# Reading substitutions in a nanobody against FlgA

The target is FlgA from Enterobacter, a chaperone for assembly of the P-ring in the flagellar basal body.

Target sequence, possibly a single domain: MTQVDDVVGMTVKRRIRDRQPITKHQLDMPLLVERGQRVMMVAVQNGVEARTVGEAMKKGRKGETIKVKNQSSGKVVTAVVTERGVVQTVNDSTL

Starting nanobody: QVQLVESGGGLVQPGGSLRLSCAASRSISDIIWMGWYRQAPGKERESVASHLSGSSPDYADSVKGRFTISRDNAKNTVYLQMNSLKPEDTAVYYCTTWERSPLGRSWGQGTQVTVSS

The site spans strands and loops, combining hydrophobic target residues (Val39, Met40, Val42, Val53, Val86) with polar and charged ones (Gln37, Arg38, Glu49, Arg51, Glu83, Arg84). Numbering is sequential along each chain, not by an antibody scheme.

None of these nanobodies has been made or assayed; all structures and outcomes are computed. Each mutant is compared with the parent, the best design so far.

## L52Y and D58E

In the binder's CDR2 loop, Leu52 rests against target Arg38, Val39 and Val53, while Asp58 hydrogen-bonds to target Gln37 and forms a salt bridge with Arg84. With both substitutions, the mutant likely ranks far below the parent as a binder. No reliable pose emerges, so crowding by the larger side chains is only a guess.

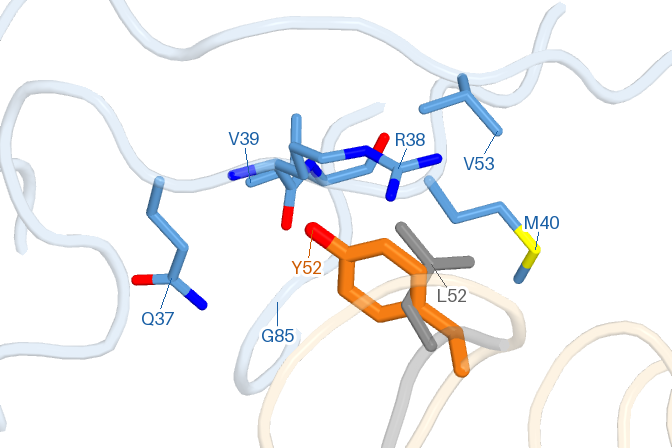
L52Y overlaid on the parent's pose near target Arg38, Val39 and Val53, with the old side chain gray, the new one orange and target residues blue. These views use one predicted model apiece and draw its polar contacts as dashes; the text follows the consensus of the predictions, so the two can differ.

## S55W and D58Y

Binder Ser55 grazes target Arg38, and binder Asp58 pairs with target Arg84. The computed outcome is strongly negative for binding. The mutant cannot be placed with confidence; added bulk or the lost negative charge could be responsible.

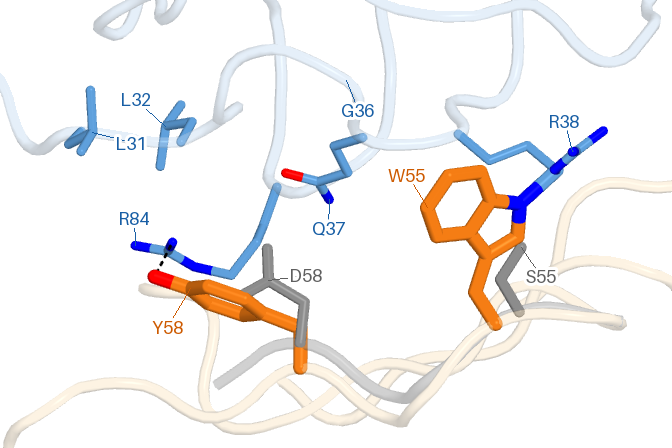
S55W and D58Y near target Gln37, Arg38 and Arg84.

## I28L

Binder Ile28, in CDR1, has no lasting contact with FlgA. Should the binder carry I28L, its predicted affinity holds about steady, and the parent stays. Leucine also makes no steady contact, which probably explains the indifference, although binder Ile32 loses its contact with target Met40.

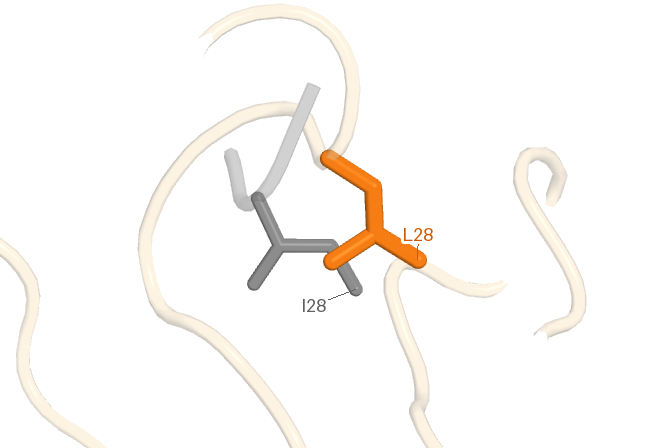
I28L, with no target residue close enough to draw.

## D58L and W98R

Binder Asp58 engages target Gln37 and Arg84, while Trp98 in CDR3 lies against target Met40, Arg51 and Val86. These substitutions are predicted to be highly detrimental to binding. There is no dependable pose to inspect, but removing an acid and adding a base plausibly suits this arginine-rich site poorly.

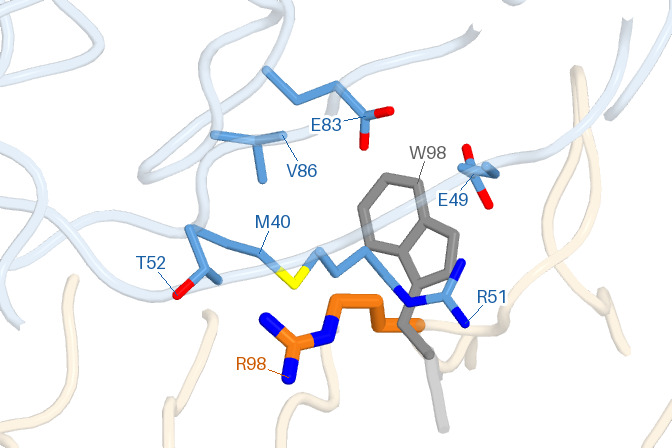
W98R overlaid on the parent's pose near target Met40, Arg51 and Val86.

## I28L, S55G and G104T

Binder Ile28 makes no steady contact, Ser55 brushes target Arg38, and binder Gly104 skims target Glu49 and Arg51. This mutant likely binds far less well than the parent. Its placement is uncertain. Since I28L alone is neutral, suspicion falls on the two changes involving glycine, which could alter loop shape.

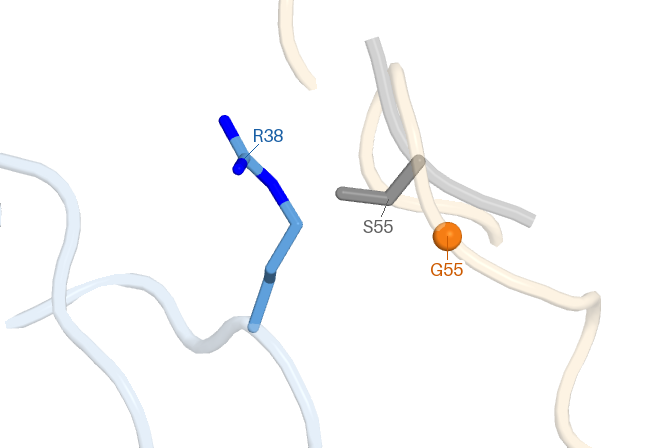
S55G beside target Arg38.

## S53I and L103K

Binder Ser53 and Leu103 lightly touch target Arg38 and Arg51, respectively. The computed effect on binding is positive, and this mutant becomes the parent. Binder Lys103 gains a backbone hydrogen bond to target Arg51, while binder Ile53 has no steady contact and Ser47 lets go of target Arg84. The new bond may help, but neither substitution is tested alone.

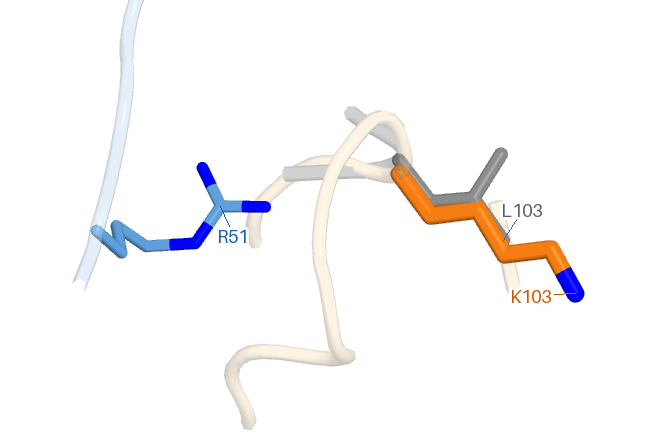
L103K near target Arg51, with the old binder overlaid on the new pose.

## L52R and P102L

Binder Leu52 sits against target Arg38, Val39 and Val53; binder Pro102 just reaches target Arg51. With these substitutions, affinity is expected to fall sharply. No trustworthy pose results. An arginine seems ill suited to a patch of valines beside another arginine, though losing the proline may also matter.

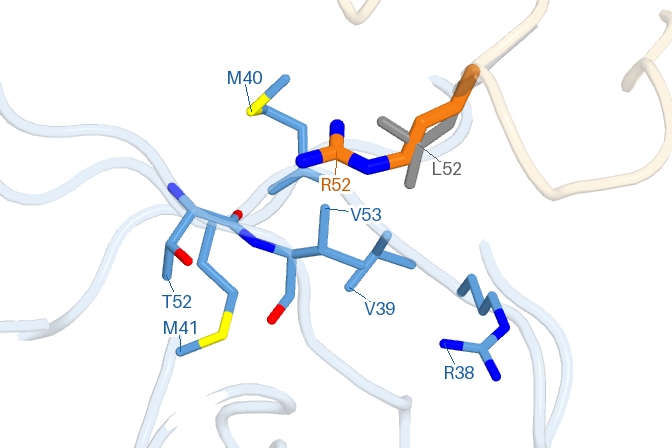
L52R overlaid on the parent's pose near target Arg38, Val39 and Val53.

## I32E

Binder Ile32, in CDR1, leans on target Met40. I32E is predicted to benefit binding and is carried forward. Glu32 keeps that contact and adds a salt bridge to target Arg51, while binder Ser47 again touches target Arg84. Glutamate probably does two jobs here: its methylene groups pack while its carboxylate pairs with the positive charge.

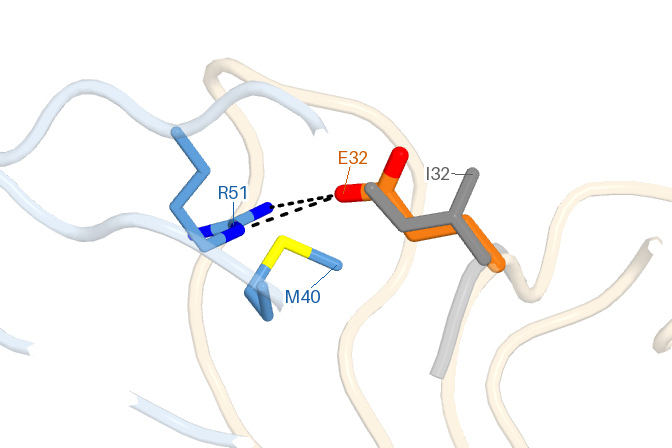
I32E beside target Met40 and Arg51.

## G54A, S55V and W98E

The backbone of binder Gly54 hydrogen-bonds to target Arg38, which binder Ser55 now also bonds. Binder Trp98 covers target Met40, Val42, Arg51 and Val86. The triple mutant likely ranks far below the parent. It has no convincing pose. Stripping the aromatic ring from a hydrophobic patch is a plausible cause, but the CDR2 changes could contribute.

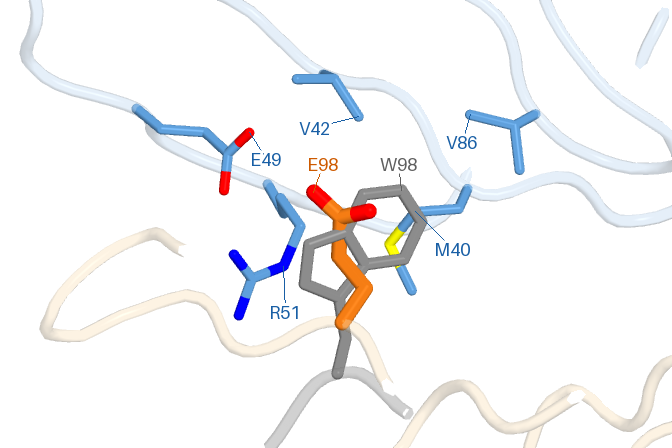
W98E overlaid on the parent's pose near target Met40, Val42, Arg51 and Val86.

## S50N

Binder Ser50 hydrogen-bonds to the backbone of target Arg84. Computed binding is essentially flat with S50N, so serine stays. Asparagine preserves the bond, and binder Tyr37 gains packing against target Glu83. Either small polar side chain apparently serves.

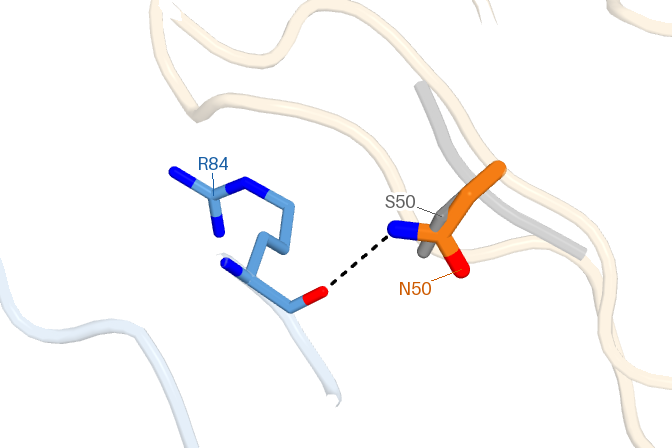
S50N near target Arg84, with the old binder overlaid on the new pose.

## L52T, I53N and D58S

Binder Leu52 contacts target Arg38, Val39 and Val53, binder Ile53 now grazes that same arginine, and binder Asp58 engages target Gln37 and Arg84. Should the binder carry all three substitutions, its predicted affinity falls.

Binder Thr52 bonds to the backbone of target Arg38 but no longer reaches Val53. Binder Ser58 hydrogen-bonds to target Arg84, giving up the salt bridge and the Gln37 bond. Binder Trp98 also loses target Val86. These losses seem to outweigh the gains, which include bonds from binder Trp33 to the target backbone.

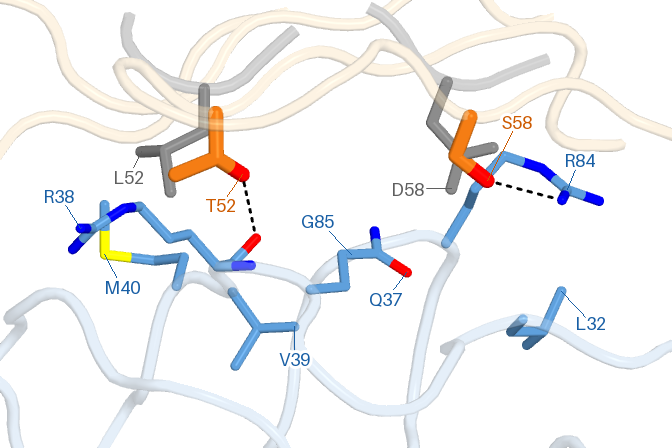
L52T and D58S near target Gln37, Arg38, Val39 and Arg84.

## E99W, S101G and P102S

In CDR3, Glu99 makes a backbone hydrogen bond to target Arg51. Binder Ser101 skims target Glu49, Ala50 and Arg51, and binder Pro102 has no lasting contact. The combination is predicted to be beneficial for binding and becomes the parent.

Binder Trp99 keeps the backbone bond, and Ser102 bonds to target Arg51 through both backbone and side chain. Binder Ser50 gains packing against target Arg84, while binder Asp58 loses its salt bridge and Lys103 its backbone bond. The loop may fit better around target Arg51, though no single substitution can take the credit.

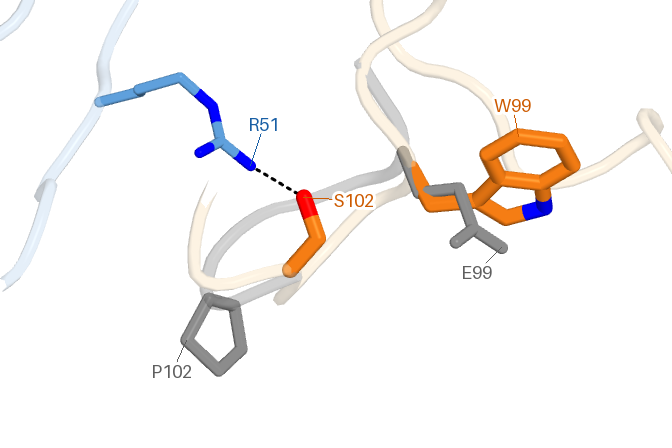
P102S and E99W beside target Arg51.

## R105K

Binder Arg105 forms a salt bridge with target Glu83. With R105K, the nanobody likely ranks below the parent as a binder. Lysine keeps the bridge, so the contacts do not explain the drop. Arginine's broad guanidinium group may offer better pairing geometry.

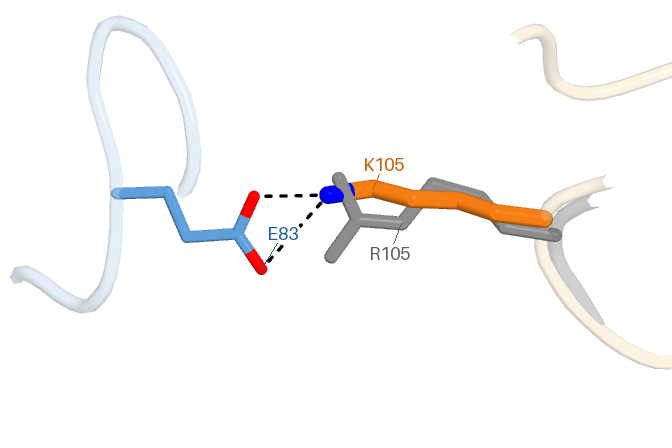
R105K beside target Glu83.

## E32I and W33Y

Binder Glu32 contacts target Met40 and Arg51, and binder Trp33 rests on target Val86. The computed outcome is strongly negative for binding. No reliable pose is found. Reverting to Ile32 gives up a predicted gain, but earlier parents dock with isoleucine there, suggesting that shrinking Trp33 also hurts.

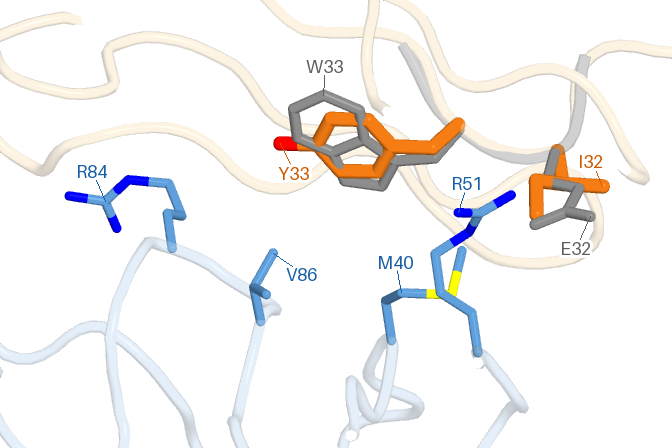
W33Y and E32I overlaid on the parent's pose near target Met40, Arg51 and Val86.

## S50Y, S102Q and G104D

Binder Ser50 bonds to the backbone of target Arg84, binder Ser102 bonds to target Arg51, and binder Gly104 brushes target Glu49 and Arg51. With these substitutions, affinity is expected to drop steeply.

Binder Tyr50 trades its backbone partner for target Gln37, which binder Asp58 releases, and binder Tyr59 loses its bond to target Arg84. Binder Gln102 keeps only the backbone bond, and Asp104 sits close to target Glu49. Repulsion between these acids and disturbed hydrogen bonding probably both contribute.

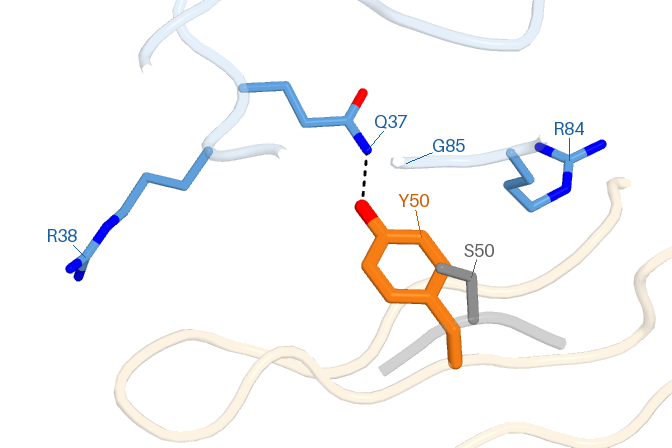
S50Y near target Gln37, Arg84 and Gly85.

## E32D, G54I and Y59T

Binder Glu32 touches target Met40 and pairs with Arg51. Binder Gly54 and Tyr59 make backbone hydrogen bonds to target Arg38 and Arg84, respectively. The set is predicted to be detrimental to binding.

The shorter Asp32 keeps the salt bridge but loses target Met40, and both backbone bonds disappear. Binder Ile54 now meets target Val53 and binder Asp58 regains its salt bridge, apparently without making up the difference.

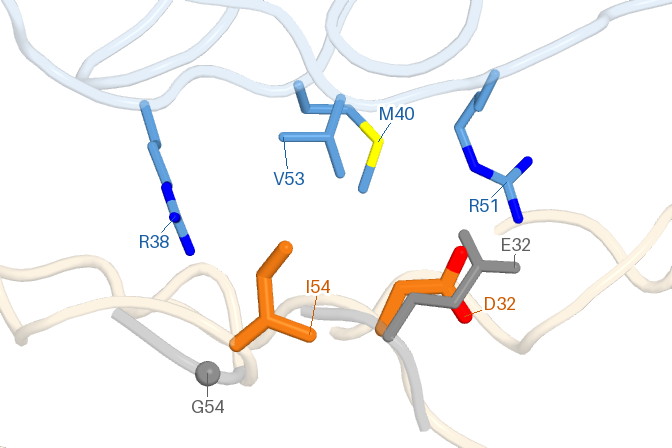
E32D and G54I near target Arg38, Met40, Arg51 and Val53.

## The design with I32E, S53I, E99W, S101G, P102S and L103K

The best design overall carries these six substitutions. It is predicted to bind far better than the starting nanobody, with moderate confidence in the modelled interface.

Final sequence: QVQLVESGGGLVQPGGSLRLSCAASRSISDIEWMGWYRQAPGKERESVASHLIGSSPDYADSVKGRFTISRDNAKNTVYLQMNSLKPEDTAVYYCTTWWRGSKGRSWGQGTQVTVSS

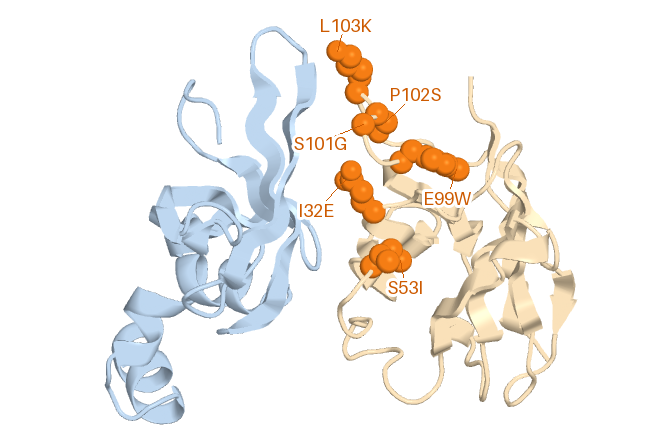
The final complex, with the target pale blue, the binder pale orange and side chains that differ from the start as orange spheres.

## What FlgA wants from a binder

The predictions favor surrounding target Arg51 with polar partners: backbone hydrogen bonds from CDR3, a serine at binder position 102, and a glutamate at 32 long enough to touch target Met40 as well. They also favor covering the hydrophobic strands with binder Leu52, Trp33 and Trp98, although the evidence for these three comes from combined substitutions.

Elsewhere, the favored binder has a small polar residue at 50, glycine at 54, and Asp58 and the Tyr59 backbone facing target Arg84. Opposite target Glu83, binder Arg105 is preferred over lysine. The predictions argue against charge at binder positions 52 and 98, bulky replacements at 50 and 58, and an acid at 104 beside target Glu49.